A minibinder for an ABC-type quaternary amine transporter

Let's begin with the surface our binder covers on this bacterial ABC-type quaternary amine transporter. It is mostly loop, rich in aromatic side chains, with helices alongside that add more rings and a few charges.

Here is the target: MFLEVNQLNKFYGSNQVLHDIHFGVEEGKLLCLLGPSGCGKTTILNAIGGFLTDYTGDIIIDGQNISSLPPESRPVSTVFQSYGLFPHLTVLNNVAYGLKFQGYSKEERIQKAEAMLEIVGLYNHRHKHIHQLSGGQQQRVALARSLVVEPKVLLLDEPLSNLDAKMRSNLRLEIKSIQQRLNITTILVTHDQQEAFEMADQIVLLNQGRIVQTGDPREIYDQPANDFVANFVGEMNKIDHHFIRPERLEITDQGVPMTIDQIIFQGETLKIYASNQTYQNVEITVLNQKMYQVGQKIYVQGFEELIEIKS

And here is the starting binder, 65 residues long: MFTEEDAETFLAALRRGFREAKKTGEPISEAFLKMVATNPRQYFLFFKMLESNPDLQRRFREIAQ

Co-folded model of the target and the binder:
């Protein structure tokens, strides 16, 4: 693994906030730390960045144990939305700024910054100032500035949280494309499951300072390790010690007879709640292609796909 | 290599970040840590200059209010 976090434990007084955290990131891959607010994501990020004290464990990047290095000596760059942009400098000079401290000539710094601005799609905006940019464009400047200094690891902490839903969707695809093009090893911290599913090569799902599951997006969604994971990443029907996703159930001409209790219109889909003598409050997601009525008798297929949840 | 002009650049960025934090209700201390974390090497140099410059210290405190 290019990045390794080994046996990371952290206490605040007698309160343990990180419990034996262990994960790795392959070179050029994106790992997502996913979980609810307060689950330990930021504490882990601060440990990697060198801003956490009084913890145990090791952090290794490219075979080097960085655990004793101060923040300024770590081979990482962190992006927090557009924090730290210089409002009186142009876009070009914002991106080039850090190169001044790496021994590059003025000409070299400008050349490198212009190349990075091409990569993030802002070359034509290079002479503008920050206030002339949209929030999404400012985010791209922050990303370019962090990348131009060629860190070994890129840390993204809730990078899209201040943007509207449409802008977030577009920027997610762009960030992933840039990350792949540059083959930059990346950790993304988010509470948004859609960001994790769209961007991550691997997900580490945290709860209450503990890793509850590690896997790729499909494994997390299709084979949740417990009830917490199953409920965190989508809707589910829980039947005793098993579950099935609402979209895996089908209304057909054959199957388990049920009665519709409620219909919720969602646009391209309908959320249908049904029951019979055996099953109560069964949620079924169907395409908005057919009219249904409350009280209608239907046949449901898919219960053979029930997956056991061990606890 | 870190100059007084660089220090002015950093004060401007801090003022912007603190203003944004106040608008969203984020604690100034958390916003400050985030800004330091985006440029730790350069902020290390900024703090070294701050130690020897009472006028910069005063201006930094004023921005943080």
């Amino acid at each position: 693994m290019f990045l390794e976090v080994n046996q990371l434990n952290k206490f605040y007084g007698s309160n343990q906030v990180l419990h034996d955290i262990h994960f790795g990131v392959e070179e050029g891959k994106l790992l997502c730390l996913l979980g609810p607010s307060g689950c330990g994501k930021t504490t882990i990020l601060n440990a990697i960045g060198g801003f956490l004290t009084d913890y145990t464990g090791d952090i290794i990047i490219d075979g080097q144990n960085i655990s004793s290095l101060p923040p300024e000596s770590r081979p990482v760059s962190t992006v927090f939305q557009s924090y730290g942009l210089f409002p009186h400098l142009t876009v070009l000079n914002n991106v080039a700024y850090g190169l001044k401290f790496q021994g590059y000539s003025k000409e070299e710094r400008i050349q490198k910054a212009e190349a990075m601005l091409e990569i993030v799609g802002l070359y034509n905006h290079r002479h503008k100032h920050i206030h002339q940019l949209s929030g999404g464009q400012q985010q791209r400047v922050a990303l370019a500035r962090s990348l131009v200094v060629e860190p070994k690891v890129l840390l993204l902490d809730e990078p899209l949280s201040n943007l509207d839903a449409k802008m977030r969707s577009n920027l997610r695809l762009e960030i992933k494309s840039i990350q792949q093009r540059l083959n930059i090893t990346t950790i993304l911290v988010t509470h948004d499951q859609q960001e994790a599913f769209e961007m991550a090569d691997q997900i580490v799902l945290l709860n209450q300072g503990r890793i509850v599951q590690t896997g790729d997006p499909r494994e997390i969604y299709d084979q949740p390790a417990n009830d917490f994971v199953a409920n965190f990443v989508g809707e589910m029907n829980k039947i005793d010690h098993h579950f099935i996703r609402p979209e895996r159930l089908e209304i057909t001409d054959q199957g388990v007879p049920m009665t519709i209790d409620q219909i919720i219109f969602q646009g391209e889909t309908l959320k249908i709640y049904a029951s019979n003598q055996t099953y109560q409050n069964v949620e079924i997601t169907v395409l908005n292609q057919k009219m249904y009525q409350v009280g209608q008798k239907i046949y449901v297929q898919g219960f053979e796909e029930l997956i056991e949840i061990k606890s | 290599m870190f100059t007084e002009e660089d220090a002015e650049t950093f004060l401007a960025a801090l003022r912007r970040g603190f203003r944004e934090a106040k608008k969203t209700g984020e604690p100034i201390s958390e916003a400050f840590l985030k800004m330091v974390a985006t440029n730790p090497r350069q902020y290390f140099l900024f703090f070294k200059m701050l130690e020897s410059n009472p006028d910069l210290q005063r201006r930094f405190r004023e921005i943080a209010q």

The binder's first helix lies along the target's Phe86, Pro87, His88 and Tyr97. Its second covers Phe51, Phe80 and Tyr83, and its third meets Pro71, Glu72 and Phe101. Every structure and every change in binding we discuss is computed, and none is measured. Each mutant is built on the running best and compared with it.

1. We check Arg16 to Tyr with Arg19 to Asp, and the prediction is a large upgrade in binding. In the binder's first helix, Arg16 hydrogen-bonds to the target's Ser82 and Gln138 and rests against Pro87. Tyrosine keeps only the proline contact, and the binder's Ala12 loses its own. Position 19 has no steady partner before or after. An aromatic ring may suit proline, but with fewer contacts overall, the gain is not readily explained or assigned. Both replacements carry forward.

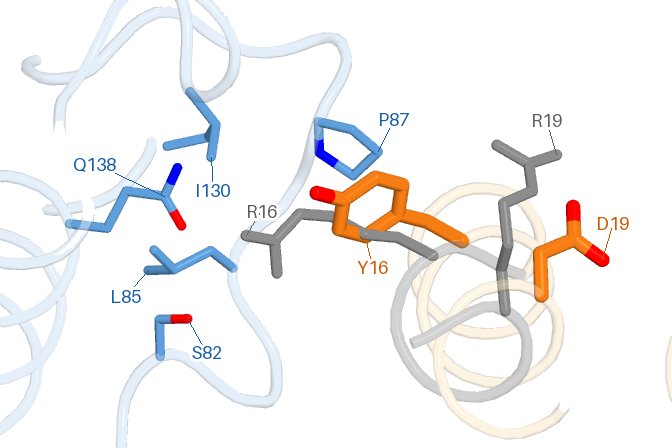
Arg16 to Tyr and Arg19 to Asp near the target's Ser82, Pro87 and Gln138, with old side chains in gray, new ones in orange and target residues in blue. Each close-up shows one of several predicted models, with close polar atoms joined by dashes; some don't hold up in repeat predictions, and the text doesn't count them.

2. With Phe2 to Met and Arg41 to Gln, predicted affinity falls below the running best. Position 2, in the binder's opening loop, still touches the target's Phe101, and position 41, in the third helix, still touches Glu72. Losing a ring beside a ring, or a positive charge beside an acid, could account for it. We keep neither.

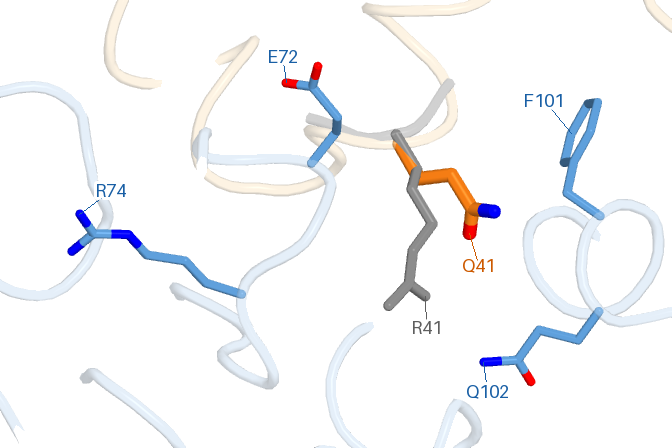
Arg41 to Gln, with the target's Glu72 and Phe101.

3. If Asp6 to Asn goes ahead alone, the running best is expected to remain the better binder. Both side chains hydrogen-bond from the first helix to the target's Tyr97, but only aspartate forms a salt bridge with Lys100. They are nearly the same shape, so the charge is probably what matters. Asp6 stays.

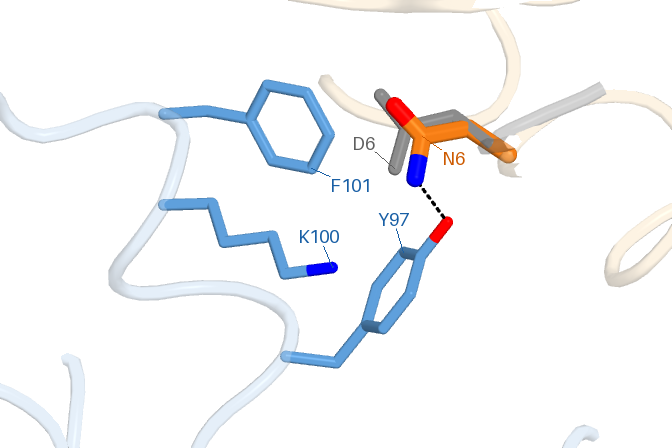
Asp6 to Asn, with the target's Tyr97, Lys100 and Phe101.

4. The next change is Asn39 to Gln, and the modelled hold on the target gets tighter. From the loop between the binder's second and third helices, asparagine only grazes the target's Gly84, Phe86 and Arg145. Glutamine, one carbon longer, hydrogen-bonds to the Gly84 backbone and settles against the other two. Extra reach seems to pay here, and Gln39 joins the running best.

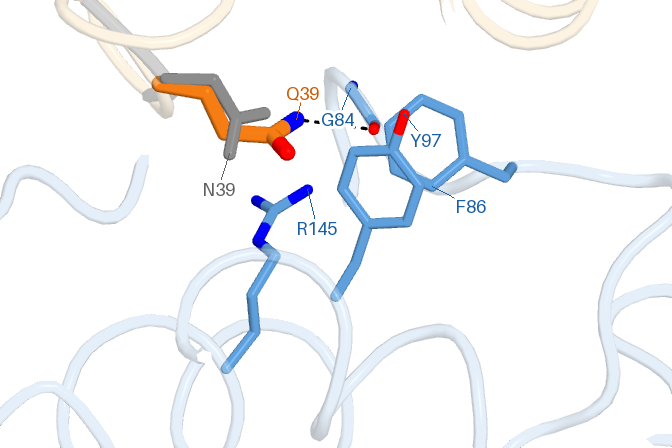
Asn39 to Gln, with the target's Gly84, Phe86 and Arg145.

5. Once Gln39 to Leu and Pro40 to Gln are introduced, the predicted interaction weakens sharply. Leucine stays against the target's Phe86 and Arg145 but cannot hydrogen-bond to Gly84. Gln40 gives up proline's contact with Glu72, while gaining Phe51 and backbone hydrogen bonds to Gly49 and Pro71. The binder's Ala37 picks up the target's Thr78, and Thr38 leaves Tyr83. Proline may brace the start of the third helix, though we cannot separate the two effects. Both are dropped.

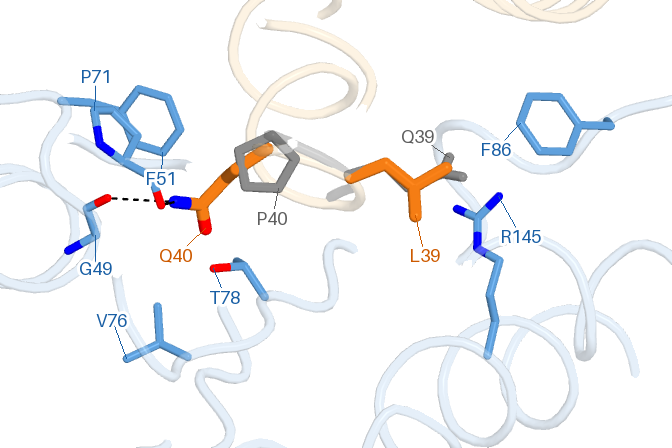
Gln39 to Leu and Pro40 to Gln, with the target's Gly49, Phe51, Pro71, Phe86 and Arg145.

6. Set Lys34 to Glu and Arg41 to Lys against the running best, and binding is predicted to be far weaker. Lys34, in the second helix, lies against the target's Phe80 and Tyr83, and Arg41 against Glu72. The mutant has no reliable placement on the target, so we cannot read its contacts. Reversing a charge beside aromatic rings is the more drastic change, but that is only a suspicion. We discard both.

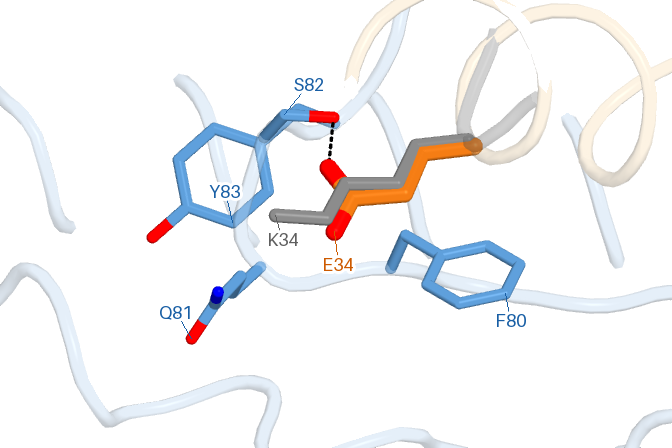
Lys34 to Glu, with the target's Phe80, Ser82 and Tyr83.

7. Checked in silico, Ala13 to Gly with Thr24 to Arg looks like an upgrade. Both sit in the first helix. Removing alanine's methyl leaves position 13 just brushing the target's Phe86 and Pro87. Threonine has no lasting partner, whereas arginine reaches Tyr83, lying against it and forming a hydrogen bond. That new contact is the easier explanation, although glycine may contribute. We carry both forward.

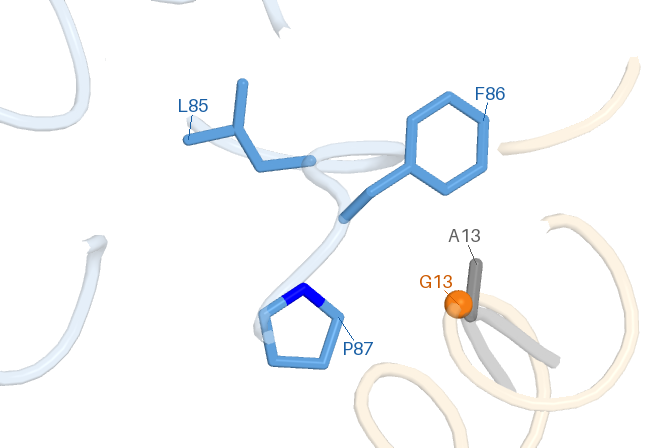
Ala13 to Gly, with the target's Phe86 and Pro87.

8. For Gln39 to Met, predicted affinity stays about level with the running best. Methionine loses the hydrogen bond to the target's Gly84, keeps Phe86 and Arg145, and adds Tyr97. Next door, the binder's Thr38 trades its Tyr83 contact for a hydrogen bond to Arg145. So the Gly84 bond appears dispensable when a long, flexible side chain brings other contacts. With no clear gain, Gln39 stays.

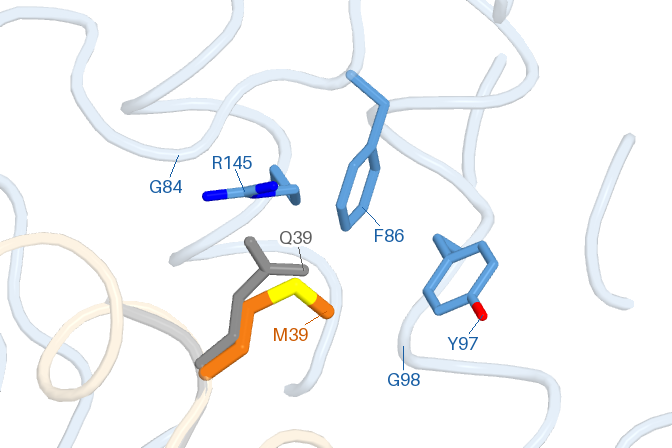
Gln39 to Met, with the target's Gly84, Phe86, Tyr97 and Arg145.

9. If we make Lys34 to Glu together with Gln39 to Asn, the running best is predicted to be much the better binder. Glutamate keeps the target's Phe80 and hydrogen-bonds to Ser82, but leaves Tyr83, and the binder's Arg24 and Glu26 lose their hydrogen bonds to that tyrosine. Asn39 again falls short of firm contact. Shortening position 39 undoes an earlier gain, and the disruption around Tyr83 plausibly adds to the cost. Neither is kept.

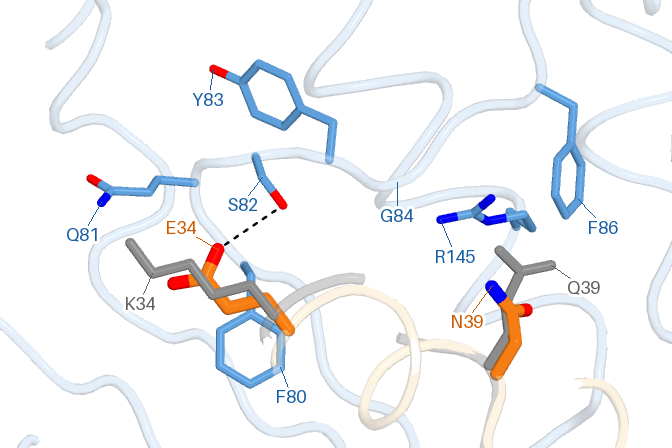
Lys34 to Glu and Gln39 to Asn, with the target's Phe80, Ser82, Tyr83, Gly84 and Arg145.

10. Now the change is Asp6 to Asn plus Thr9 to Ile, and the computed hold is far looser. The salt bridge to the target's Lys100 disappears again. One helical turn along, threonine touches Phe86, His88 and Tyr97 and hydrogen-bonds to His88, while isoleucine touches only Phe86 and Leu89. The loss exceeds that for Asn6 alone, suggesting that this spot prefers a small side chain with a hydroxyl. We set both aside.

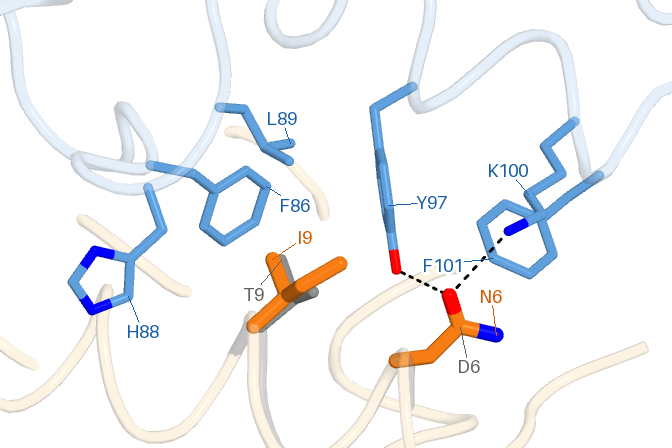
Asp6 to Asn and Thr9 to Ile, with the target's Phe86, His88, Leu89, Tyr97 and Lys100.

11. Once Phe10 to His, Ala12 to Ile and Lys23 to Ala enter the first helix, the modelled interaction strengthens. Histidine keeps a ring against the target's Phe86 and Tyr97 and adds a hydrogen bond to Tyr97. Isoleucine fills out against Pro87 and His88, which alanine hardly reaches. Position 23 has no steady contact either way. Both the polar ring and the added bulk could help, and all three replacements carry forward.

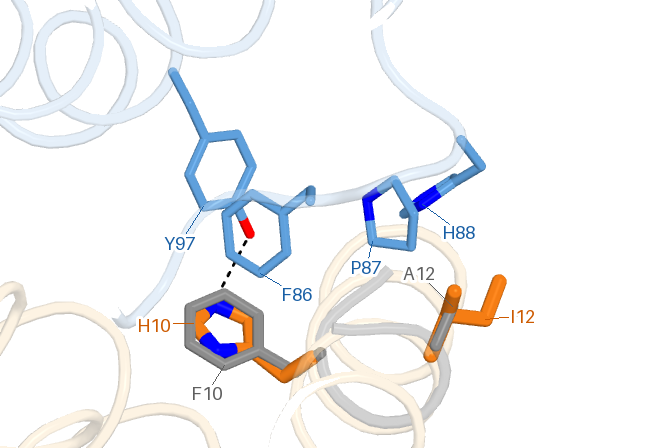
Phe10 to His and Ala12 to Ile, with the target's Phe86, Pro87, His88 and Tyr97.

12. Against the running best, Gly13 to Ala, Tyr16 to Arg and Arg24 to Ser together give weaker predicted binding. Alanine regains the target's Phe86, and the binder's Leu33 meets Phe51. But Arg16 keeps only Pro87, missing the Ile130 contact that tyrosine now makes, and Ser24 loses the hydrogen bond to Tyr83. The binder's Glu26 and Met35 also stop packing against Tyr83, and Asp6 leaves Phe101. The cost may be shared, and we keep none.

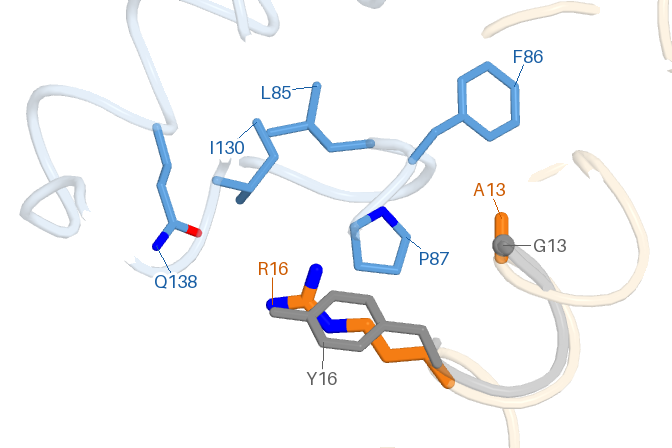
Gly13 to Ala and Tyr16 to Arg, with the target's Phe86, Pro87 and Ile130.

13. We check Arg24 to Met with Gln42 to Leu, and it comes out as a predicted downgrade. Methionine cannot replace arginine's hydrogen bond and only skims the target's Tyr83. In the third helix, Leu42 keeps Tyr97 and Phe101 and adds Gly98. Elsewhere the binder's Pro40 gains Phe51, but His10 loses its bond to Tyr97, Glu26 its packing against Tyr83, and Gln39 its contact with Phe86. Added nonpolar contact apparently does not repay these losses, and both replacements go.

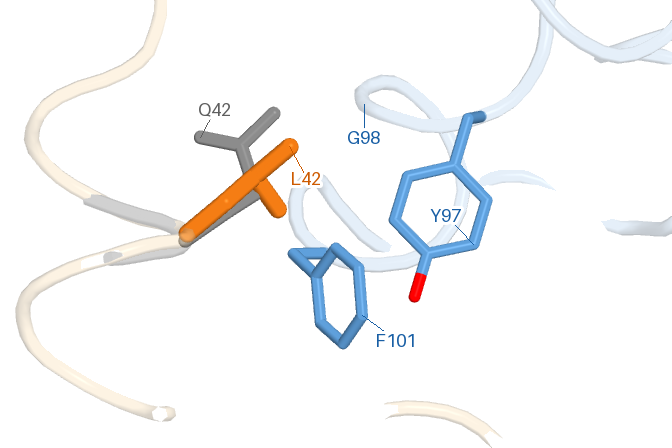
Gln42 to Leu, with the target's Tyr97, Gly98 and Phe101.

14. With Ala31 to Trp, computed affinity drops below the running best. Alanine, in the second helix, scarcely meets the target's Tyr83. Tryptophan rests against it, and the binder's Leu33 gains Phe51. These contacts do not explain the decline, though a bulky ring might crowd a tyrosine that is already well surrounded. Ala31 stays.

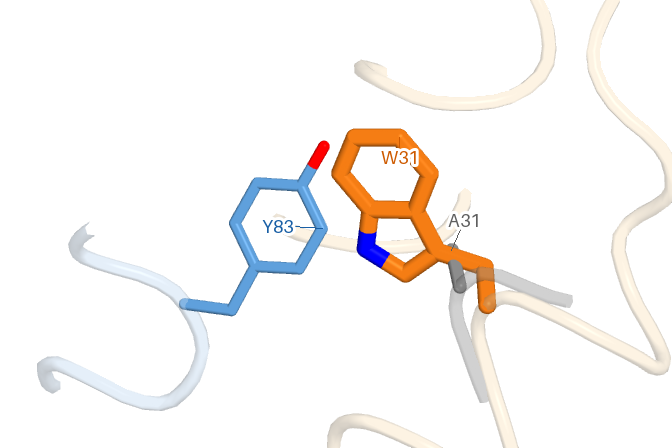
Ala31 to Trp, with the target's Tyr83.

15. If His10 to Lys and Glu26 to Thr go ahead, we expect the running best to bind better than the mutant. Lysine keeps the target's Phe86 but loses Tyr97, hydrogen bond included. In the loop after the first helix, the shorter Thr26 gives up glutamate's bond to Tyr83 and hardly touches it. The binder's Ala37 also leaves Phe80. Loosening either tyrosine could explain the result, and neither replacement is kept.

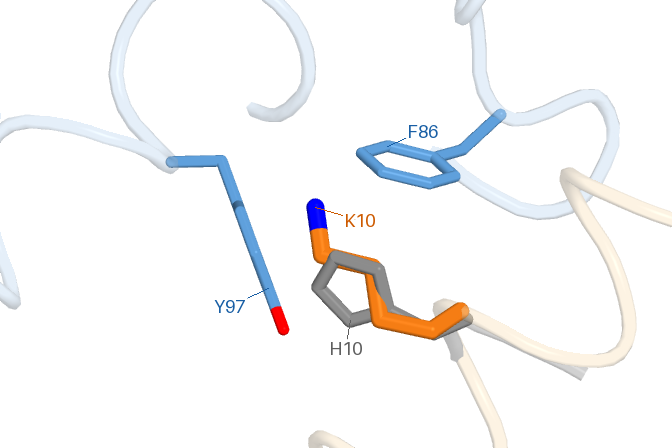
His10 to Lys, with the target's Phe86 and Tyr97.

That leaves mutant 11 as the overall best, with a confidently modelled interface and predicted binding far stronger than at the start. It carries His10, Ile12, Gly13, Tyr16, Asp19, Ala23, Arg24 and Gln39.

Its sequence is: MFTEEDAETHLIGLRYGFDEAKARGEPISEAFLKMVATQPRQYFLFFKMLESNPDLQRRFREIAQ

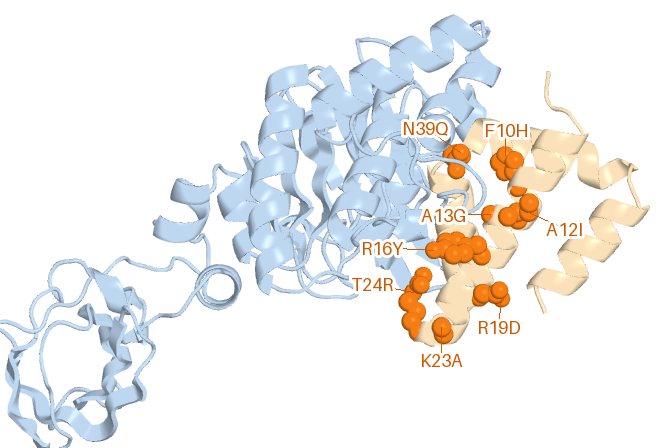
The whole final complex, with the target in pale blue, the binder in pale orange and side chains that differ from the start as orange spheres.

So what does this target want? The clearest predicted preferences are an acid at binder position 6, facing the target's Lys100, and a long side chain at 39, glutamine or methionine, reaching Phe86 and Arg145. The predictions also favor a small hydroxyl-bearing residue at 9 for His88.

The other preferences come from combined replacements and are less certain. Along the first helix, the predictions favor a hydrogen-bonding ring at 10 for Tyr97, nonpolar bulk at 12 and an aromatic at 16 for Pro87. Around the target's Tyr83, they favor the binder's Arg24, Glu26 and Lys34. They also lean toward keeping Phe2, Arg41 and Gln42 by the target's Phe101, and Pro40 by Pro71 and Glu72.

What they disfavor is neutralizing position 6, shortening 39, putting tryptophan at 31 and, probably, placing an acid at 34. Above all, the favored designs keep polar partners on the target's Tyr83 and Tyr97, and extra contacts alone do not guarantee better predicted binding.